# Mutating a minibinder against bacterial phosphotriesterase

Our target is a bacterial phosphotriesterase: MNDFKFWGWDKKPRTMLRFIKPGDIFCVKLNDKKYIFGRIISKIFFGRVAEIFNYVSSTPEIEVEYIDSSKRMFAPIVLDSYTLFDRKFEKEADWRIIGHQNDYIPTDVDDVYFTFGEGAYCKKVDIWDNKTLISESEAKKLPKLAPQCDFDVKQLLKEYIKLE

We start from this minibinder: MIELVKKLAVKYAIKQFKKHGLTKEEGREILKEVFEQLDEQIEESNIDTFTLSNLIDAFFFLIYAIESRIRRALQKKKEKQ

Modelled complex:
Amino acid sequence: MNDFKFWGWDKKPRTMLRFIKPGDIFCVKLNDKKYIFGRIISKIFFGRVAEIFNYVSSTPEIEVEYIDSSKRMFAPIVLDSYTLFDRKFEKEADWRIIGHQNDYIPTDVDDVYFTFGEGAYCKKVDIWDNKTLISESEAKKLPKLAPQCDFDVKQLLKEYIKLE
Amino acid sequence: MIELVKKLAVKYAIKQFKKHGLTKEEGREILKEVFEQLDEQIEESNIDTFTLSNLIDAFFFLIYAIESRIRRALQKKKEKQ
């Protein structure tokens, strides 16, 4: 059987938050000519940890070979999954779940951490939602946990691809 | 209690909505969405009893989710001109 199942861009313009799971393949429409793709790595309390593949397409379709060979465009991020995938009544959703990788096991994730909190209450979080109290000085050395909305991701993308 | 945490987040949110010039309707919608998301995440995490740690973590989630929604709302206003 295939390791992947794809239903494409048109079939599921909305996916409820509780159904967004590790191994889900998503597509982001940047404009009429450019699409990017990613994978949900894991669920944590603050959102979904995701990676964006270093691949840009003119269509909302991706071949398995590109997923298998693609490197991350940048370090994994935490998505504001509700605003991206689960907004009710949003007809022109730019972010859609288009497929799922069966039996997905994350790789290259052992050094992925995020931090939240302030002052005496700072924690680091791994992709499995394990949280450890850390000093504020240690927290400053880690990427801040801030769930990323569409605007946040598109700002980051400007460093890696040309947008209109 | 989680309801107290939600009330504290509302106080924070109101100050941020005024600071950024969001309407009452826009602010109400953001809070509704953020609280719905929190409730879903609590169910996903199978939290039966809140610890102090869980409550503080939930507070930070609410703050960050509100901030994310504010950024999204401001960008959409800019696009409409």

Every structure and outcome here is computed, so "stronger" and "weaker" describe predictions rather than measured affinities.

## Gln75→Phe

Let's begin on the binder's third helix, where Gln75 rests against the target's Phe151, and put in phenylalanine. Predicted binding is about the same. The new ring also meets Phe151, while binder Arg72 trades a salt bridge to target Glu90 for one to Asp150. An aromatic pairing apparently adds little here, and the starting sequence remains our working design.

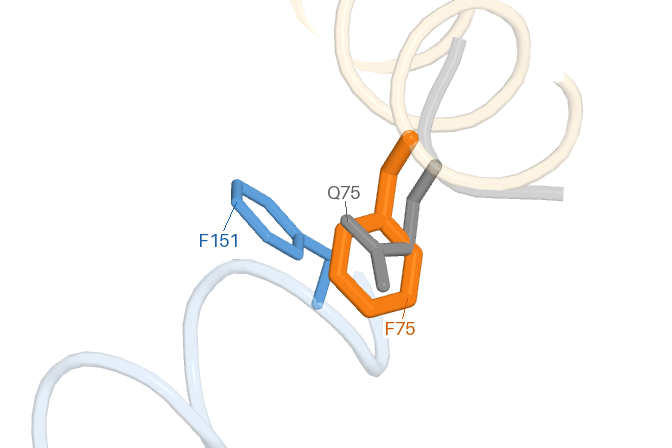
Gln75→Phe beside target Phe151, with the old side chain gray, the new one orange and the target blue. These views use one predicted model apiece and draw its polar contacts as dashes; the discussion ignores those that don't recur across predictions.

## Phe60→Leu

On the same helix, Phe60 lies across the target's Phe46, Phe116, Gly117 and Tyr121. With leucine there, predicted binding is essentially unchanged. Leu60 reaches only Phe116, which suggests that a smaller hydrophobic side chain is enough. We stay with phenylalanine.

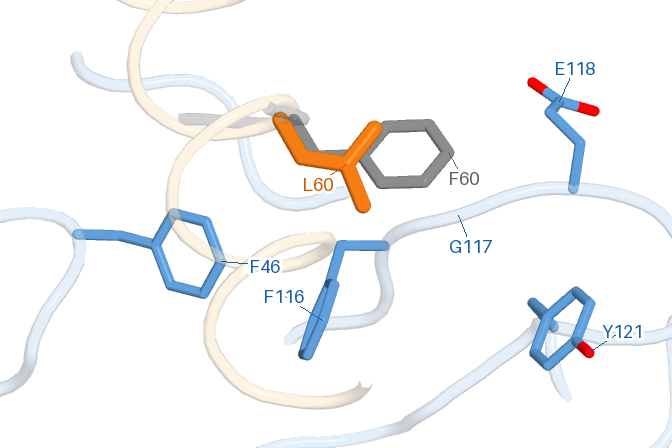
Phe60→Leu among target Phe46, Phe116, Gly117 and Tyr121.

## Tyr64→Pro

One turn along, binder Tyr64 touches target Phe46, Phe116, Leu145 and Pro147, and hydrogen-bonds to the Gly117 backbone. Proline makes predicted binding weaker. Of those partners it keeps just Pro147. It probably leaves this hydrophobic patch poorly covered and, lacking a backbone NH, may also strain the helix.

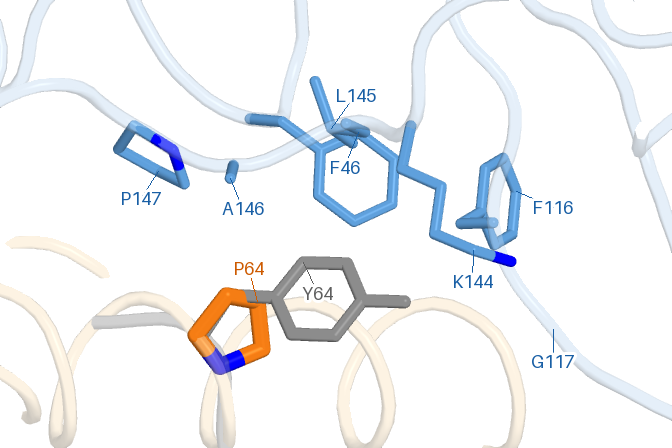
Tyr64→Pro with target Phe46, Phe116, Gly117, Leu145 and Pro147.

## Gln37→Tyr/Ser53→Met/Tyr64→Val/Arg71→Tyr

Now four binder residues change together. Gln37, on the second helix, touches target Tyr82. On the third, Ser53 hydrogen-bonds to target Tyr121 and Lys123, Tyr64 covers its hydrophobic patch, and Arg71 forms a salt bridge with target Asp152.

Predicted binding is far weaker. Tyr37 adds contacts with target Asp80 and the Phe46 backbone, but the other three new residues hardly reach the target. Their combined losses probably outweigh that gain.

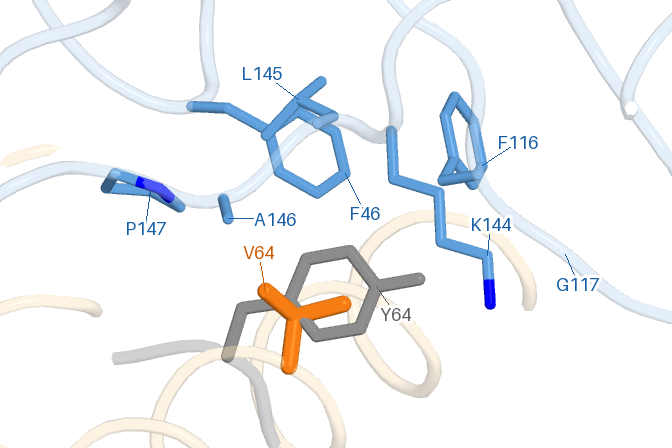
Tyr64→Val facing target Phe46, Leu145, Ala146 and Pro147.

## Arg71→Tyr

What happens if we replace only Arg71, the partner of target Asp152? Predicted binding comes out weaker. Tyr71 leans on target Phe151 instead, and binder Ser53 and Tyr64 each lose a hydrogen bond. The likely lesson is that a ring contact cannot make up for this charge pair.

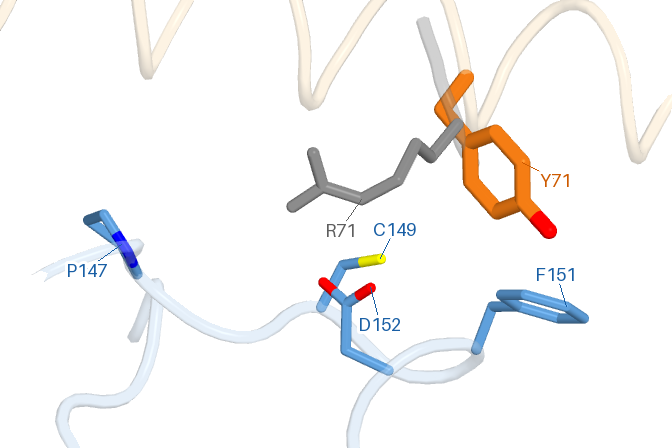
Arg71→Tyr near target Phe151 and Asp152.

## Glu33→Asp/Ser53→Leu/Ser68→Thr/Arg69→Phe

In the working design, Glu33 touches target Tyr82 and pairs with Arg87, while Ser53 bonds to target Tyr121 and Lys123. Binder Ser68 and Arg69 both engage target Asp80, by a hydrogen bond and a salt bridge respectively.

This mutant's predicted binding is weaker. Asp33 keeps its partners, and Leu53 touches Tyr121 without hydrogen bonds. Thr68 turns to target Pro147 and Cys149, and Phe69 lies against target Tyr82 and Thr83. The lost polar contacts may be the cost, although binder Gln37 now bonds to Asp80.

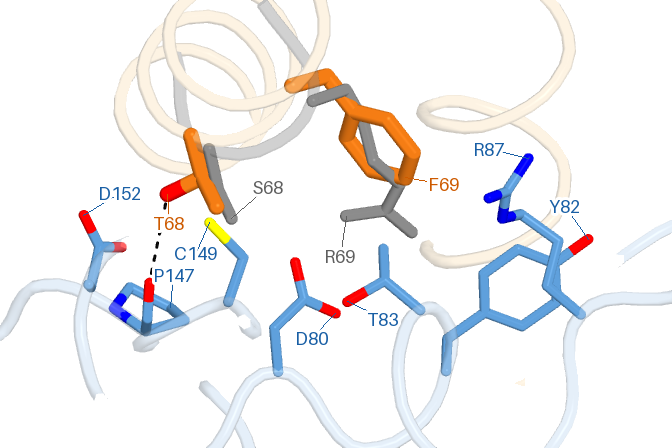
Ser68→Thr/Arg69→Phe with target Asp80, Tyr82, Thr83, Pro147 and Cys149.

## Gln41→Val/Glu44→Trp/Asp57→Leu/Tyr64→Ile

Each of these binder residues makes a polar contact. Gln41 and Tyr64 bond to the target backbone at Phe45 and Gly117. Glu44 pairs with target Lys43 and Arg48, and Asp57 engages target Lys123 and Tyr121.

Replacing all four gives weaker predicted binding. Every new side chain still finds the target: Val41 at Phe45, Trp44 at Leu17 and Arg18, and Leu57 and Ile64 around Phe46. But those hydrogen bonds and salt bridges are gone, and packing apparently fails to compensate. We can't single out one mutation.

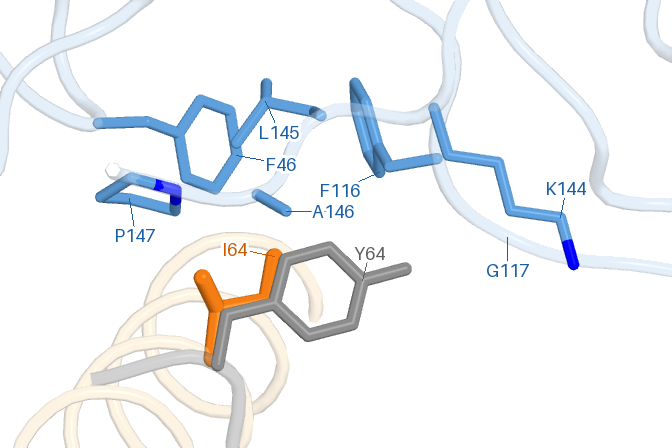
Tyr64→Ile against target Phe46, Phe116, Leu145 and Pro147.

## Gln75→Gly

Back at Gln75, which rests on target Phe151, we remove the side chain altogether. Predicted binding is stronger, and this becomes the working design. Gly75 only grazes Phe151, but binder Ser68 and Arg71 both gain hydrogen bonds to the backbone of target Pro147. Glycine is usually unfavorable in a helix; here it perhaps lets the helix settle closer to the target.

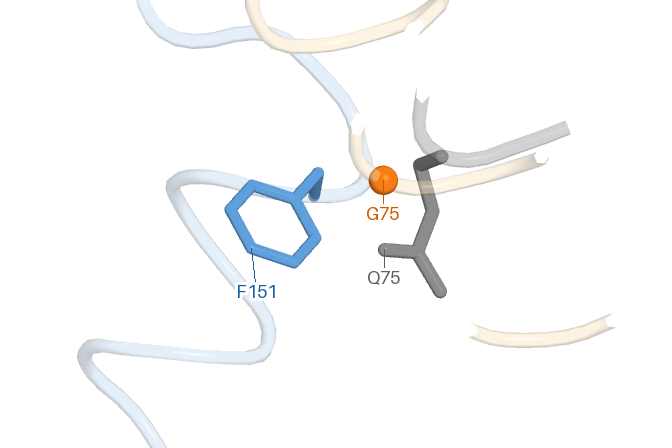
Gln75→Gly next to target Phe151.

## Glu33→Asp/Phe60→His/Arg71→Tyr/Arg72→His

Binder Glu33 pairs with target Arg87, Phe60 sits among the target's aromatic rings, and Arg71 holds target Pro147 and Asp152. Binder Arg72 lies against target Thr83, Cys149 and the similarly charged Arg87.

Together, the mutations leave predicted binding weaker. His60 keeps the same neighbors and His72 leaves Arg87, but Asp33 loses its salt bridge and Tyr71 makes scant contact. Arg71→Tyr plausibly contributes, given what it does alone.

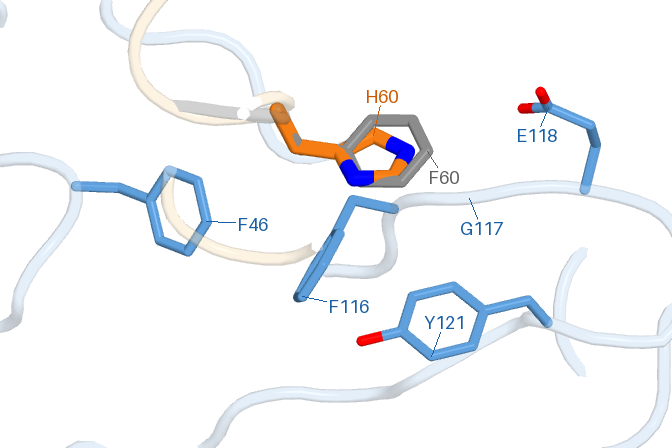
Phe60→His surrounded by target Phe46, Phe116, Gly117 and Tyr121.

## Phe60→Tyr

Here we add a hydroxyl to the binder ring that touches target Phe46, Phe116, Gly117 and Tyr121. Predicted binding stays about level, so Phe60 remains. Tyr60 preserves those contacts and adds a hydrogen bond to the backbone of target Glu118. That bond may merely repay the cost of taking the hydroxyl out of water.

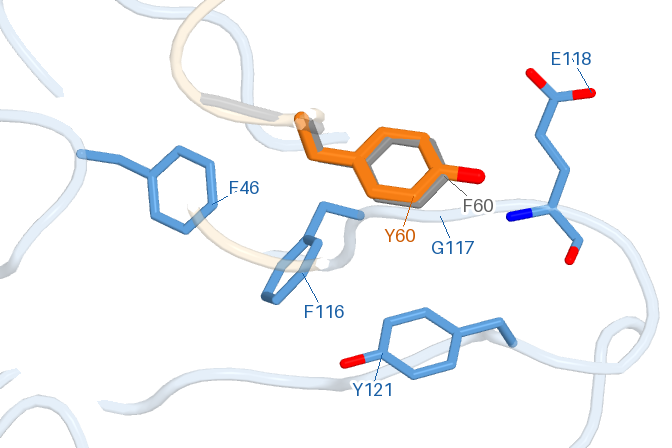
Phe60→Tyr with target Phe46, Phe116, Glu118 and Tyr121.

## Tyr64→Ile

Now we try this mutation alone. Recall that Tyr64 covers target Phe46, Phe116, Leu145 and Pro147 and bonds to Gly117. The result is stronger predicted binding, and Ile64 joins Gly75 in the working design.

Isoleucine touches only Phe46 and Pro147, and binder Ser53 and Phe60 lose contacts too, so the contacts don't explain the gain. A compact hydrophobic side chain may simply fit better. Notice that its earlier appearance alongside three other mutations was a poor guide to this result.

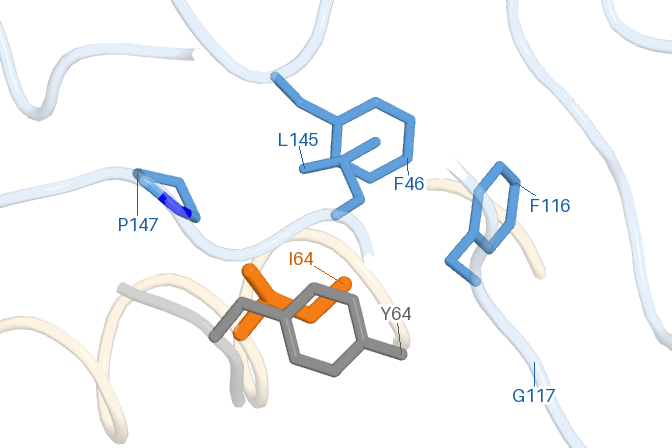
Tyr64→Ile beside target Phe46, Phe116, Gly117, Leu145 and Pro147.

## Phe60→Ser

Binder Phe60 now contacts target Phe116, Gly117 and Tyr121. Put serine there, and predicted binding is much weaker. Ser60 retains only Phe116, and binder Ser53 and Asp57 lose hydrogen bonds to Tyr121. Leucine also kept only Phe116 and was tolerated, so the trouble is probably that serine is both small and polar.

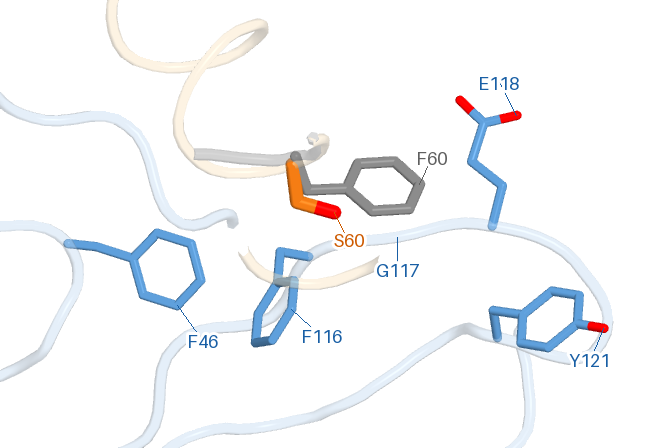
Phe60→Ser opposite target Phe116, Gly117 and Tyr121.

## Ser45→Phe/Ala65→Trp/Arg72→Phe/Lys76→Met

Binder Ser45 and Ala65 have no consistent target contact. Arg72 touches target Thr83, Arg87, Cys149 and Phe151 and pairs with Glu90, while Lys76 rests on target Phe151.

Predicted binding gets stronger, and we carry all four mutations forward. The binder's new Phe45 nestles against target Lys43, Ile44, Phe45 and Asp129. Trp65 meets target Phe46, Asp80 and Pro147 and hydrogen-bonds to the Phe46 backbone. Phe72 keeps the arginine's packing, giving up the Glu90 bridge but removing a positive charge beside Arg87, and Met76 stays on Phe151. Added packing and reduced repulsion could both help, though we can't divide the credit.

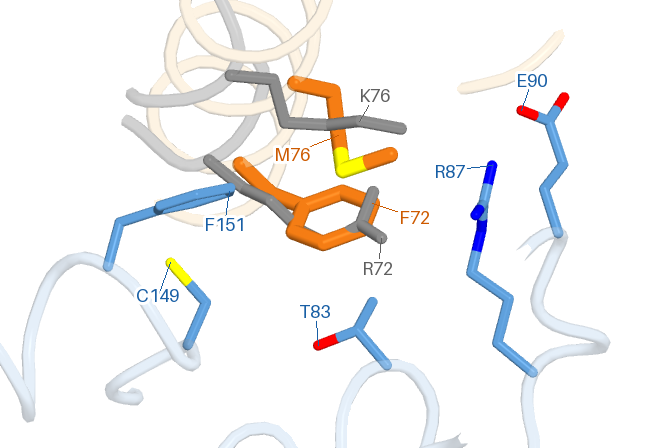
Arg72→Phe/Lys76→Met with target Thr83, Arg87, Glu90, Cys149 and Phe151.

## Glu44→Leu/Phe61→Gln/Phe72→Tyr/Glu79→Leu

Binder Glu44 pairs with target Lys43, and Phe61 lies on target Phe45 and Phe46. Phe72 occupies the site we just saw, and binder Glu79 touches target Phe151.

For this mutant, predicted binding is far weaker. Both leucines are largely out of contact, and Tyr72 loses target Thr83. Gln61 keeps its neighbors and even bonds to the Phe46 backbone, but binder Trp65 loses target Asp80 and Pro147. A polar amide against two rings and a missing salt bridge are both plausible costs.

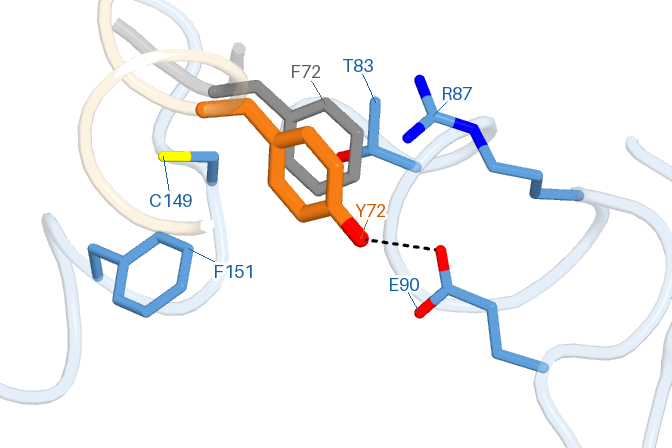
Phe72→Tyr among target Thr83, Arg87, Cys149 and Phe151.

## Phe72→Ile

Binder Phe72 spans target Thr83, Arg87, Cys149 and Phe151. Swapping it for isoleucine weakens predicted binding. Ile72 reaches only Thr83 and Cys149, and binder Ser68 and Arg71 lose their hydrogen bonds to target Pro147. This site seems to need the ring's reach as well as its hydrophobicity.

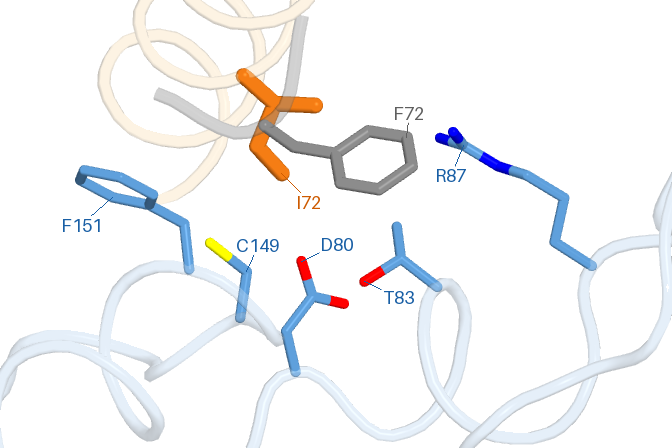
Phe72→Ile near target Thr83, Arg87, Cys149 and Phe151.

## Phe45→Val/Ser53→Lys/Asp57→Asn/Met76→Lys

The binder's Phe45 covers the patch around target Ile44. Binder Ser53 and Asp57 both bond to target Tyr121, Asp57 also pairs with target Lys123, and Met76 touches target Phe151.

We get weaker predicted binding. Val45 and Lys53 make no lasting contact, Asn57 touches only target Lys131, and Lys76 remains on Phe151. The likely losses are the ring's packing and the polar network around Tyr121 and Lys123.

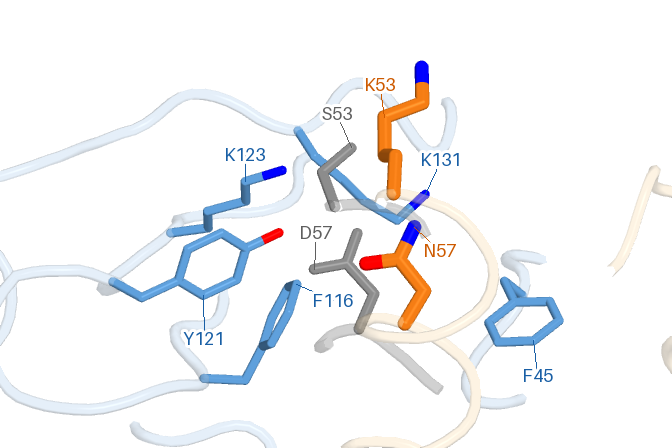
Asp57→Asn/Ser53→Lys with target Phe116, Tyr121, Lys123 and Lys131.

## Phe60→Val

What about valine in place of Phe60, against target Phe116, Gly117 and Tyr121? Predicted binding hardly moves, and the working design keeps phenylalanine. Val60 touches target Phe46 and Phe116. Taken with leucine, tyrosine and serine, this suggests that nonpolar surface matters more here than a ring does.

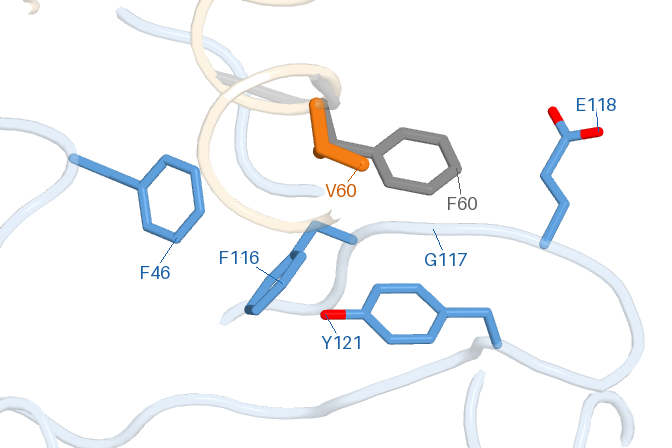
Phe60→Val facing target Phe46, Phe116, Gly117 and Tyr121.

## Ile42→Leu/Ile64→Asp/Ser68→Met/Phe72→Asp

Binder Ile42 just brushes target Phe45, while Ile64 now covers target Phe46, Phe116, Leu145 and Pro147. Binder Ser68 bonds to that proline's backbone, and Phe72 stretches from target Thr83 to Phe151.

Predicted binding is weaker by a wide margin. Leu42 does settle on target Phe45, but Asp64 all but leaves its patch, Met68 touches Pro147 without the hydrogen bond, and Asp72 keeps only target Cys149. Short, charged side chains at two packing positions are the probable cause, though neither is tested alone.

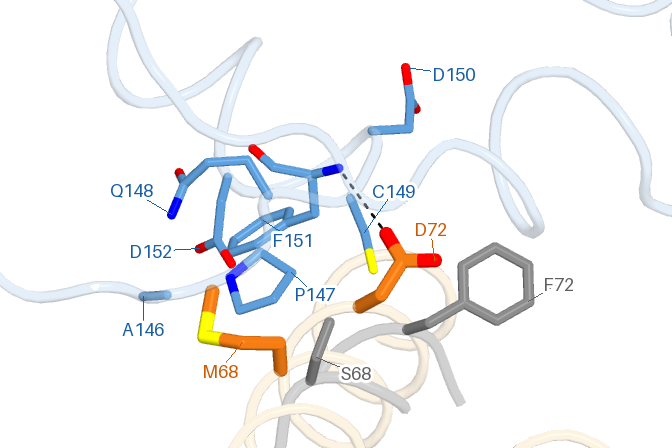
Phe72→Asp/Ser68→Met beside target Pro147, Cys149 and Phe151.

## The resulting design

The best design overall carries Ser45→Phe/Tyr64→Ile/Ala65→Trp/Arg72→Phe/Gln75→Gly/Lys76→Met. Its predicted binding is far stronger than the starting design's, and its interface is modelled with confidence.

Here is its sequence: MIELVKKLAVKYAIKQFKKHGLTKEEGREILKEVFEQLDEQIEEFNIDTFTLSNLIDAFFFLIIWIESRIRFALGMKKEKQ

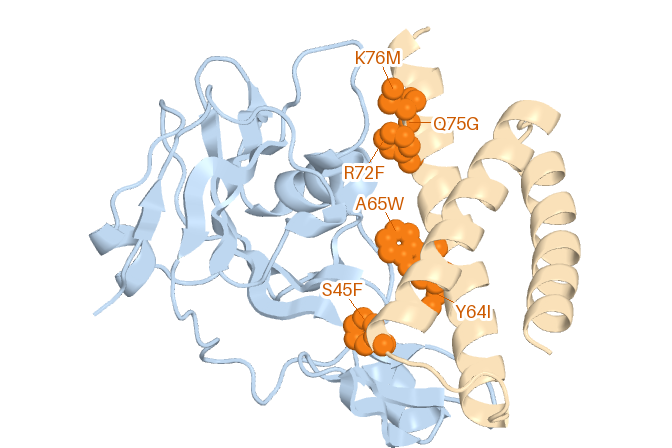
The whole final complex, with the target pale blue, the binder pale orange and the side chains that differ from the start as orange spheres.

## What this target wants from a binder

The predictions favor a hydrophobic face on the binder's third helix, laid across target Phe45, Phe46, Phe116 and Pro147. On the binder, that means Phe61, isoleucine in preference to tyrosine at 64, and a hydrophobic or aromatic residue at 60, where size is flexible. Position 72 does better with phenylalanine than isoleucine, and 75 does best of those tried with glycine. Rings at 45, 65 and 72, with methionine at 76, are favored as a group.

Around that face, the predictions favor matched polar partners. The clearest is binder Arg71 with target Asp152. Combined mutants also point to keeping binder Glu44, Asp57 and Arg69 opposite target Lys43, Lys123 and Asp80, and binder Gln41 and Ser68 bonded to the target backbone.

They argue against proline at 64 and serine at 60 and, less directly, against aspartate at 64 or 72 and trading several polar contacts for packing alone.